# Side-chain replacements in a minibinder against NusB

The target was the transcription antitermination factor NusB from Nocardiopsaceae.

Target sequence: MASSRRKARIRAVEVLYEAEARDTSVAEVLERRRQQPEPPINEFTRRLAAHIDENRDRVDAVIAEYAVGWTLERMPIVDRNVLRMGVYELLWDDDIPDGVAVAEAVAVVRELSSNEAPTFVNGLLSRILEQKSSLAN

Starting binder: SELRRRFFRKAEELLKKGPTEEDVGDFMVELAAEIVEEFGSAGLLKYNPALEEVHKMLKERLRQ

Modelled complex:
């Protein structure tokens, strides 16, 4: 179960990455993949990627606020898309416990990116989580 | 590898133009676009380490 959801999250990051690489929407990437002979993307991945993209502006605004001294352009493409997923799940997915959202983002970036990425992602998402709790009262 | 050498050569060409951080970001997305065209979407994660090396080099060179 956890391994299945982890793989689905990795697939969502792949979709987001491809959307950036093709300079197109996640909806178009998902449609392109549906027309390919490759295995279909499961529903969890589809909804996750679509929801992140639908909320891109407010997700990116949060990242920019908490990544002091860093711009999204300076982040590796994989890392910023993992952060987009983590921020979305933390702030806008009521079905995902906050600790799970952070842990999953860290685990995904550990598999996909550099040795430094888990520390960076954990630090940024933990700061956001601390502010969410304060704001939620 | 041949892809890695190609990417570094293109990065050196970019540096001659005096790029901004935004220009570097756009350049990295263009390299990702080349990977997708040549190898399909599966290539993005496979060749991400090469992209990160180039990105790191460009960021270091901009710190003048």
């Amino acid at each position: 179960m956890a391994s299945s959801r982890r793989k689905a999250r990795i697939r969502a990051v792949e979709v987001l990455y491809e959307a950036e690489a093709r300079d197109t929407s996640v909806a178009e990437v998902l449609e392109r993949r549906r027309q390919q002979p490759e295995p279909p993307i499961n529903e969890f991945t589809r909804r996750l990627a679509a929801h992140i993209d639908e909320n891109r502006d407010r997700v990116d605004a949060v990242i920019a606020e908490y990544a002091v001294g860093w711009t999204l352009e300076r982040m590796p493409i994989v890392d910023r898309n993992v952060l987009r997923m983590g921020v979305y799940e933390l702030l806008w997915d009521d079905d995902i416990p906050d600790g799970v959202a952070v842990a999953e983002a860290v685990a995904v970036v550990r598999e996909l990116s550099s040795n430094e990425a888990p520390t960076f992602v954990n630090g940024l998402l933990s700061r956001i989580l601390e502010q969410k709790s304060s704001l939620a009262n | 590898s041949e892809l890695r050498r190609r990417f570094f050569r293109k990065a050196e060409e970019l540096l001659k133009k005096g790029p901004t951080e935004e220009d570097v970001g756009d350049f990295m997305v263009e390299l990702a676009a080349e990977i997708v065209e040549e190898f399909g979407s599966a290539g993005l994660l496979k060749y991400n380490p090469a992209l990160e090396e180039v990105h790191k080099m460009l960021k270091e060179r901009l710190r003048q």

All structures and binding effects described here came from evaluating computer models of the interface, and none was measured.

## Asn48→His/His55→Asn

Both positions lay on the binder's third helix. Asn48 hydrogen-bonded to the target's Tyr17 and touched its Val78, while His55 hydrogen-bonded to the backbone of the target's Glu73 and rested against its Arg74. Predicted affinity was far lower, and the starting design remained the incumbent. No reliable pose emerged. Both new side chains can form hydrogen bonds, but perhaps not with the required geometry.

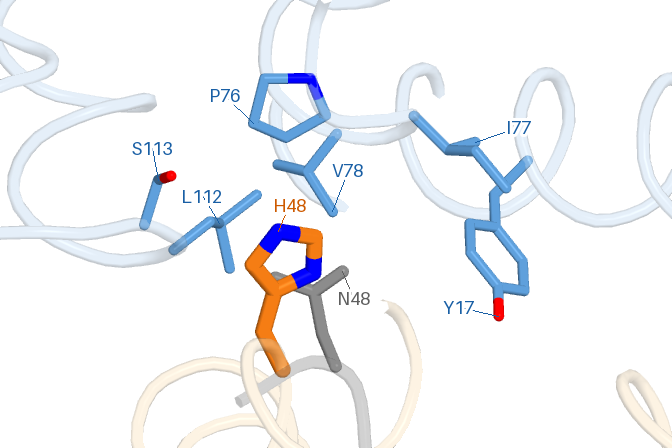
Asn48→His near target Tyr17, Val78 and Leu112, with the old side chain gray, the new one orange and target residues blue. The close-ups each come from a single predicted structure, whose polar contacts are dashed; the text counts only contacts that most of the models share.

## Val36→Asn/Ser41→Asn

Val36, on the binder's second helix, lay against the target's Arg22, and Ser41, on the third, against its Glu18. The variant was predicted to bind much worse and was dropped. Its placement was uncertain, and the effects of the two replacements could not be separated.

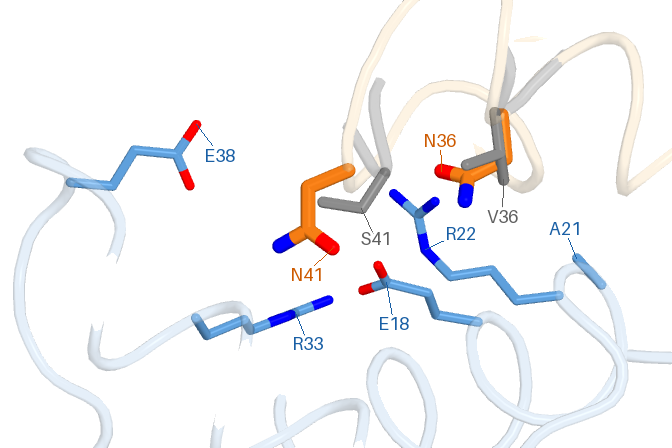
Val36→Asn/Ser41→Asn laid onto the earlier pose, near target Glu18, Ala21 and Arg22.

## Leu44→Met

The binder's Leu44 sat against Tyr17, Glu18 and Ala21 of one target helix. With methionine, predicted affinity was lower, so leucine stayed. The model gave no dependable arrangement, but a compact, branched side chain may fit this patch better than a flexible one.

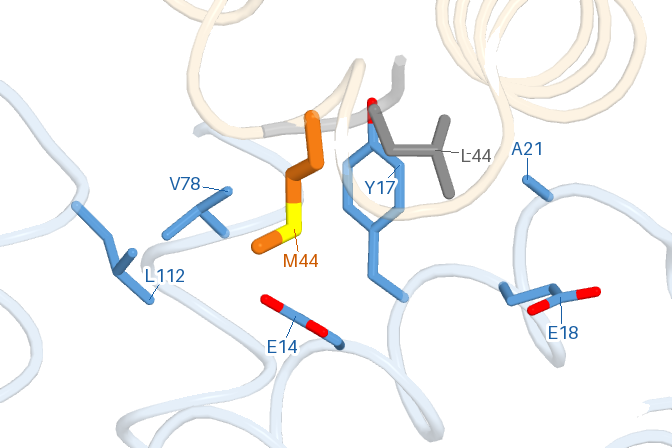
Leu44→Met beside target Tyr17, Glu18 and Ala21.

## Lys59→Arg

Late in the binder's third helix, Lys59 leaned on the target's Arg74 and hydrogen-bonded to its backbone. This variant was predicted to bind far better and became the incumbent. Arginine kept both interactions and also reached Trp70 in a target loop. Its flat guanidinium group suits an aromatic neighbor, which probably outweighed the nearby positive charge of Arg74.

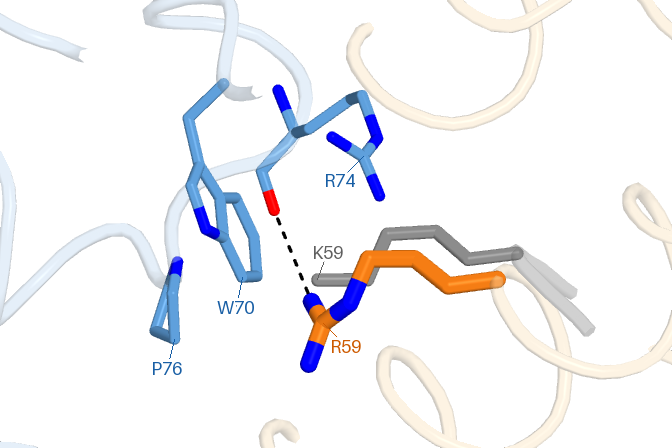
Lys59→Arg with target Trp70, Arg74 and Pro76.

## Ser41→Arg

Arginine replaced the small binder serine next to the target's Glu18. Predicted affinity fell steeply, and the replacement was discarded. The new side chain made a salt bridge with the target's Glu38 and a hydrogen bond to its Gln36, but pressed against its like-charged Arg33. Repulsion or bulk may have cancelled those gains.

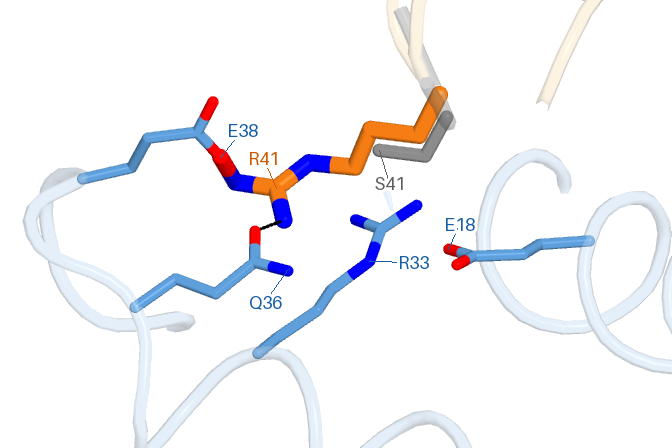
Ser41→Arg among target Glu18, Arg33, Gln36 and Glu38.

## Ser41→Ala/Glu52→Ser

Binder Ser41 touched the target's Glu18. In the incumbent, binder Glu52 lay against the target's Pro76 and hydrogen-bonded to its Ser113 and Ser114 backbone, close to its like-charged Asp79. The pair was predicted to bind much worse and was not kept. No trustworthy pose resulted, although shortening the glutamate would be expected to sacrifice its hydrogen bonds.

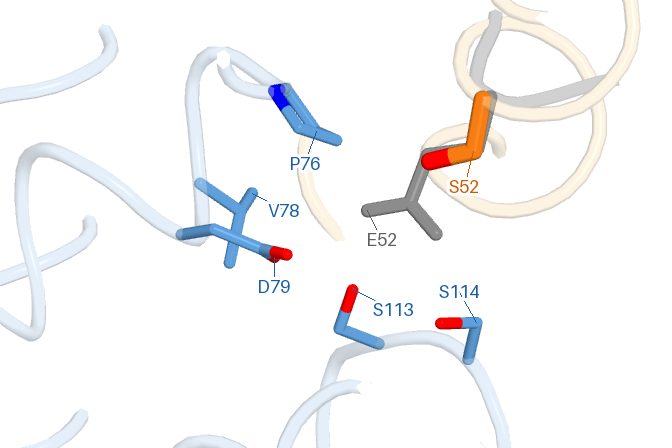
Glu52→Ser near target Pro76, Asp79, Ser113 and Ser114.

## Ala33→Asp/Ser41→Asn

Ala33, on the binder's second helix, only grazed the target's Ala21, while binder Ser41 met its Glu18. Predicted affinity was far below the incumbent's, and the variant was set aside. The binder adopted a different pose, with Asp33 salt-bridged to the target's Arg6 but near its Glu104, and Asn41 brushing its Ala103, Val106 and Asn122. The move suggested that the original fit had been disrupted.

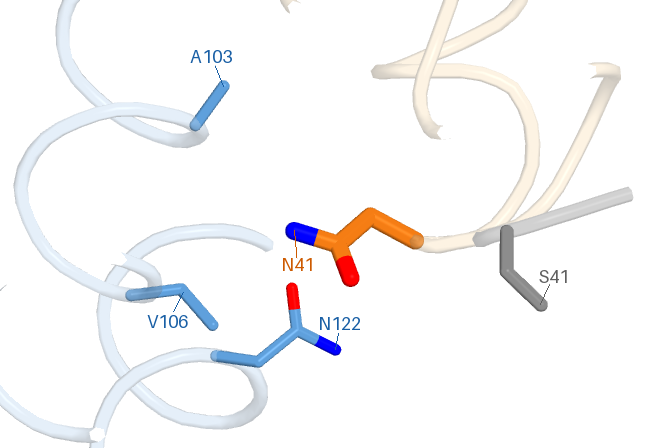
Ser41→Asn with the old binder laid onto the new pose, near target Ala103, Val106 and Asn122.

## Glu52→Met/Arg59→His

Binder Glu52 hydrogen-bonded to the target at Ser113 and Ser114, and binder Arg59 spanned its Trp70 and Arg74. The variant was predicted to bind far worse, so both residues stayed. Met52 still met the target's Pro76 but lost the hydrogen bonds, and His59 hardly reached its Arg74. Binder Ala32 and Asn48 also lost touch with target Ala21 and Val78, respectively, suggesting a general loosening.

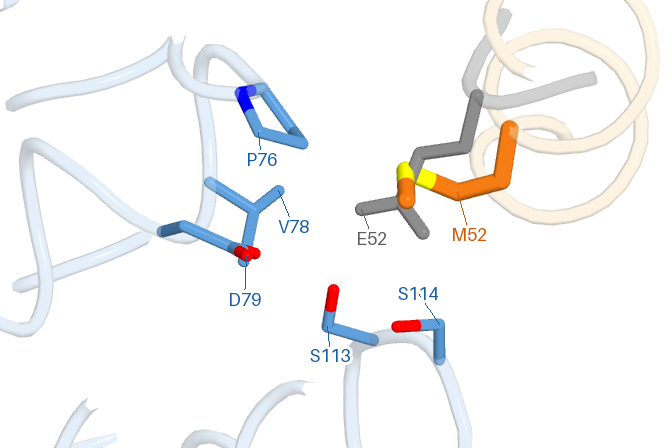
Glu52→Met near target Pro76, Asp79, Ser113 and Ser114.

## Ser41→Asn

Here asparagine alone replaced the binder serine beside the target's Glu18. Predicted affinity dropped sharply, and the incumbent stood. The complex could not be modelled with confidence. Even modest extra bulk seemed unwelcome here, which might also have accounted for the earlier pairs containing this replacement.

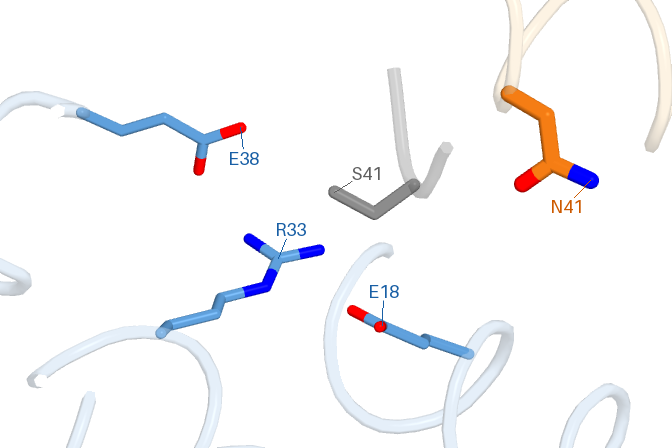
Ser41→Asn laid onto the earlier pose, near target Glu18, Arg33 and Glu38.

## Glu21→Asp/His55→Phe

Glu21, on the binder's second helix, formed a salt bridge with the target's Arg74. Binder His55 only skimmed target residues Glu73 to Pro76 in this incumbent. The variant was predicted to bind much worse and was abandoned. No convincing pose was found. Phenylalanine lacks histidine's hydrogen-bonding groups, but either replacement could have been responsible.

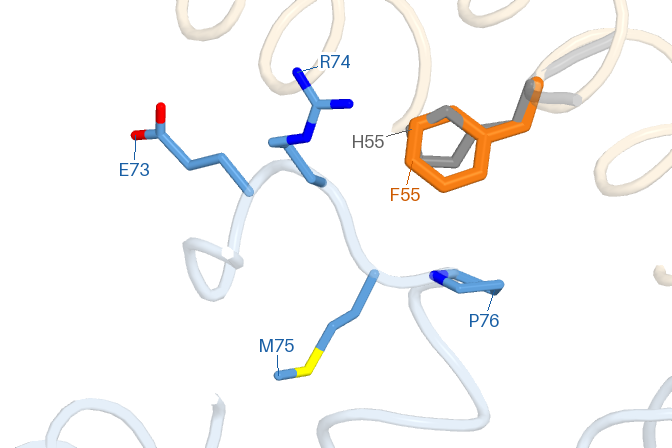
His55→Phe beside target Glu73, Arg74, Met75 and Pro76.

## Val29→Arg

From the binder's second helix, Val29 made only glancing contact with the target's Glu20, Ala21, Ile77 and Arg80. Predicted affinity was higher with arginine, and this variant became the incumbent. The longer side chain formed a salt bridge with the target's Glu73. That pairing apparently outweighed the proximity of target Arg80 and the loss of hydrogen bonds from binder Asn48 and Glu52 to the backbone of target Leu112 and Ser114, respectively.

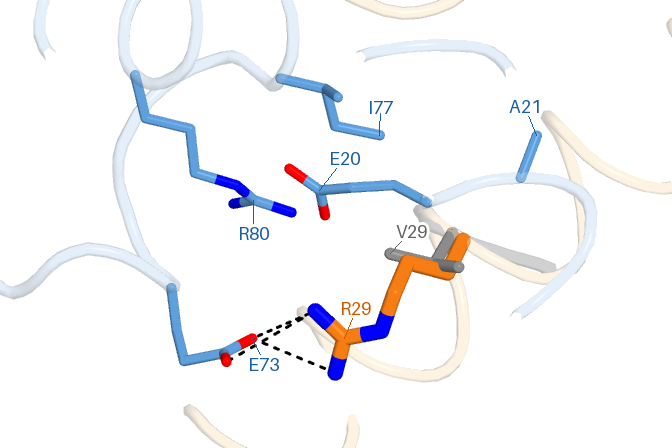
Val29→Arg among target Glu20, Glu73, Ile77 and Arg80.

## Ser41→Asn/His55→Tyr

Binder Ser41 adjoined the target's Glu18, and binder His55 now hydrogen-bonded to its Glu73 backbone and lay against its Arg74. The pair was predicted to bind far worse and was rejected. Its pose was unresolved. Since Ser41→Asn had already been damaging alone, little could be learned about tyrosine.

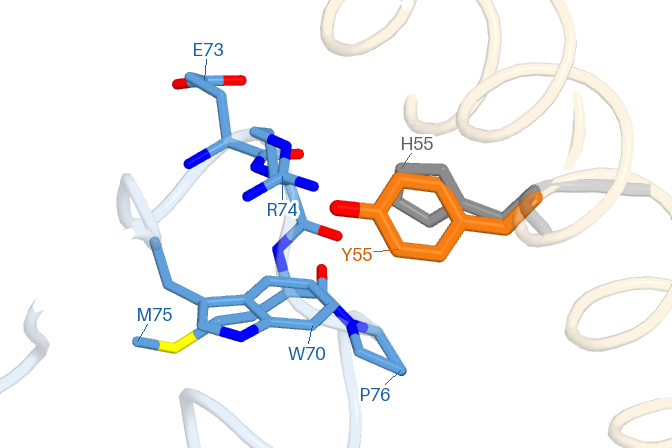
His55→Tyr laid onto the earlier pose, near target Trp70, Glu73, Arg74 and Pro76.

## Ser41→Arg

The binder's Ser41, still against the target's Glu18, was changed to arginine in the incumbent carrying Arg29. Predicted affinity was again much lower, and serine was retained. This time no reliable pose formed, consistent with a poor fit for a long side chain.

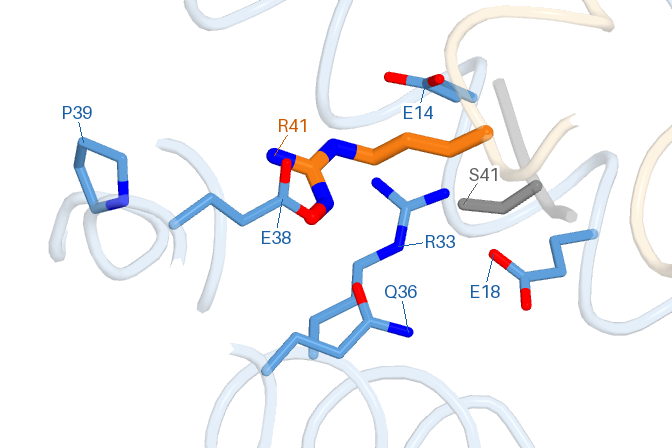
Ser41→Arg near target Glu18, Arg33, Gln36 and Glu38.

## Ala32→Ser

Ala32, on the binder's second helix, faced the target's Ala21. The serine variant was predicted to bind far worse and went no further. The contact with Ala21 survived, but binder Asn48 no longer lay against the target's Tyr17. A hydroxyl may be costly in this nonpolar spot, though the contacts did not fully explain so large an effect.

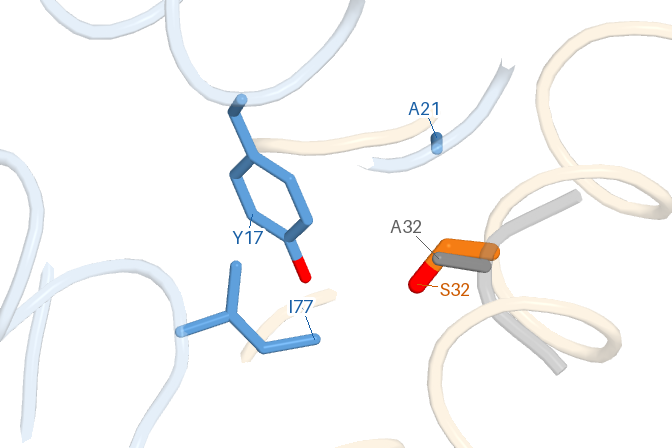
Ala32→Ser near target Tyr17, Ala21 and Ile77.

## Glu21→Asp/Leu51→Ile

Binder Glu21 was salt-bridged to the target's Arg74, while Leu51, on the third helix, just brushed its Tyr17. Predicted affinity rose, making this variant the incumbent. Asp21 gave up the salt bridge but stayed against Arg74 and hydrogen-bonded to the target's Thr71, whereas Ile51 remained marginal.

Elsewhere, binder Arg29 gained contact with target Glu20, and binder Asn48 lost target Val78. Binder Glu52 exchanged its hydrogen bond to target Ser113 for one to the Ile77 backbone and moved clear of Asp79. A small resettling of the interface may have helped, but neither replacement could be credited alone.

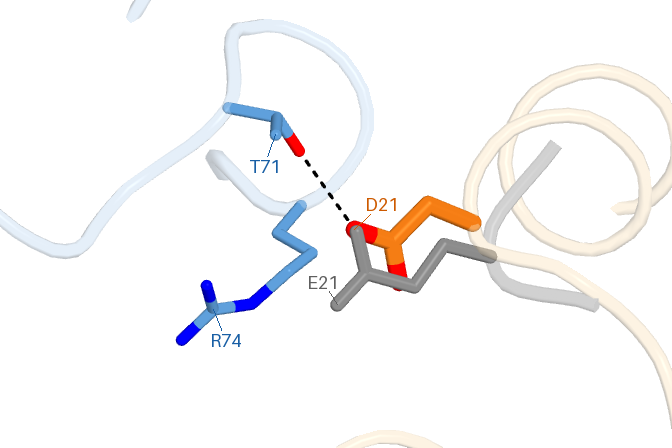
Glu21→Asp with target Thr71 and Arg74.

## Glu52→Pro

The binder's Glu52 now touched the target's Pro76 and hydrogen-bonded to its Ile77 backbone. With proline the binder was predicted to bind much worse, so glutamate stayed. The model could not settle on a pose. Proline cannot supply that hydrogen bond and probably distorted the third helix.

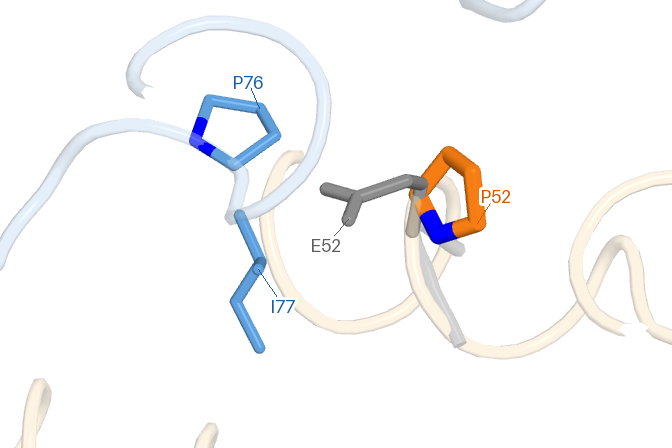
Glu52→Pro beside target Pro76 and Ile77.

## Ser41→Lys

Lysine took the place of the binder serine against the target's Glu18. Predicted affinity was far lower, leaving the incumbent unchanged. No credible pose was obtained. As with asparagine and arginine, size was the likely problem, despite the acidic neighbor.

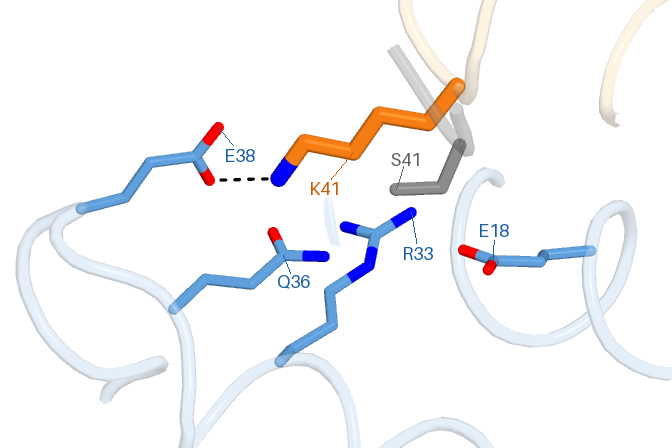
Ser41→Lys near target Glu18, Arg33, Gln36 and Glu38.

## The final design

The best design carried Glu21→Asp/Val29→Arg/Leu51→Ile/Lys59→Arg. Its interface was confidently modelled, and it was predicted to bind far better than the starting design.

Final binder: SELRRRFFRKAEELLKKGPTDEDVGDFMRELAAEIVEEFGSAGLLKYNPAIEEVHKMLRERLRQ

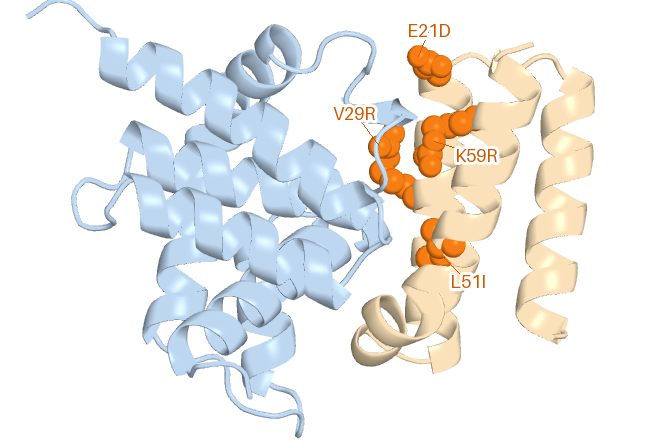
The final complex, with the target pale blue, the binder pale orange and the side chains that differ from the start as orange spheres.

## What the target wanted

Against the target helix running from Glu14 to Arg22, the predictions favored the original close fit: alanine at binder position 32, serine at 41 and leucine at 44. Binder Val36, Leu45 and the hydrogen-bonding Asn48 completed this surface, though none was varied alone.

Around the target's Thr71 to Ile77, the favored design offered hydrogen-bonding side chains at binder positions 21, 52 and 55, with Asp21 succeeding only in company with Ile51. The clearest predicted gains came from arginine at binder position 59, reaching target Trp70 and Arg74, and at 29, finally salt-bridged to target Glu20 and Glu73.

The predictions argued against larger side chains at binder position 41, even oppositely charged to target Glu18, and against a hydroxyl at 32, methionine at 44 and proline at 52. Every variant that replaced binder His55 also fared poorly, although each carried a second change.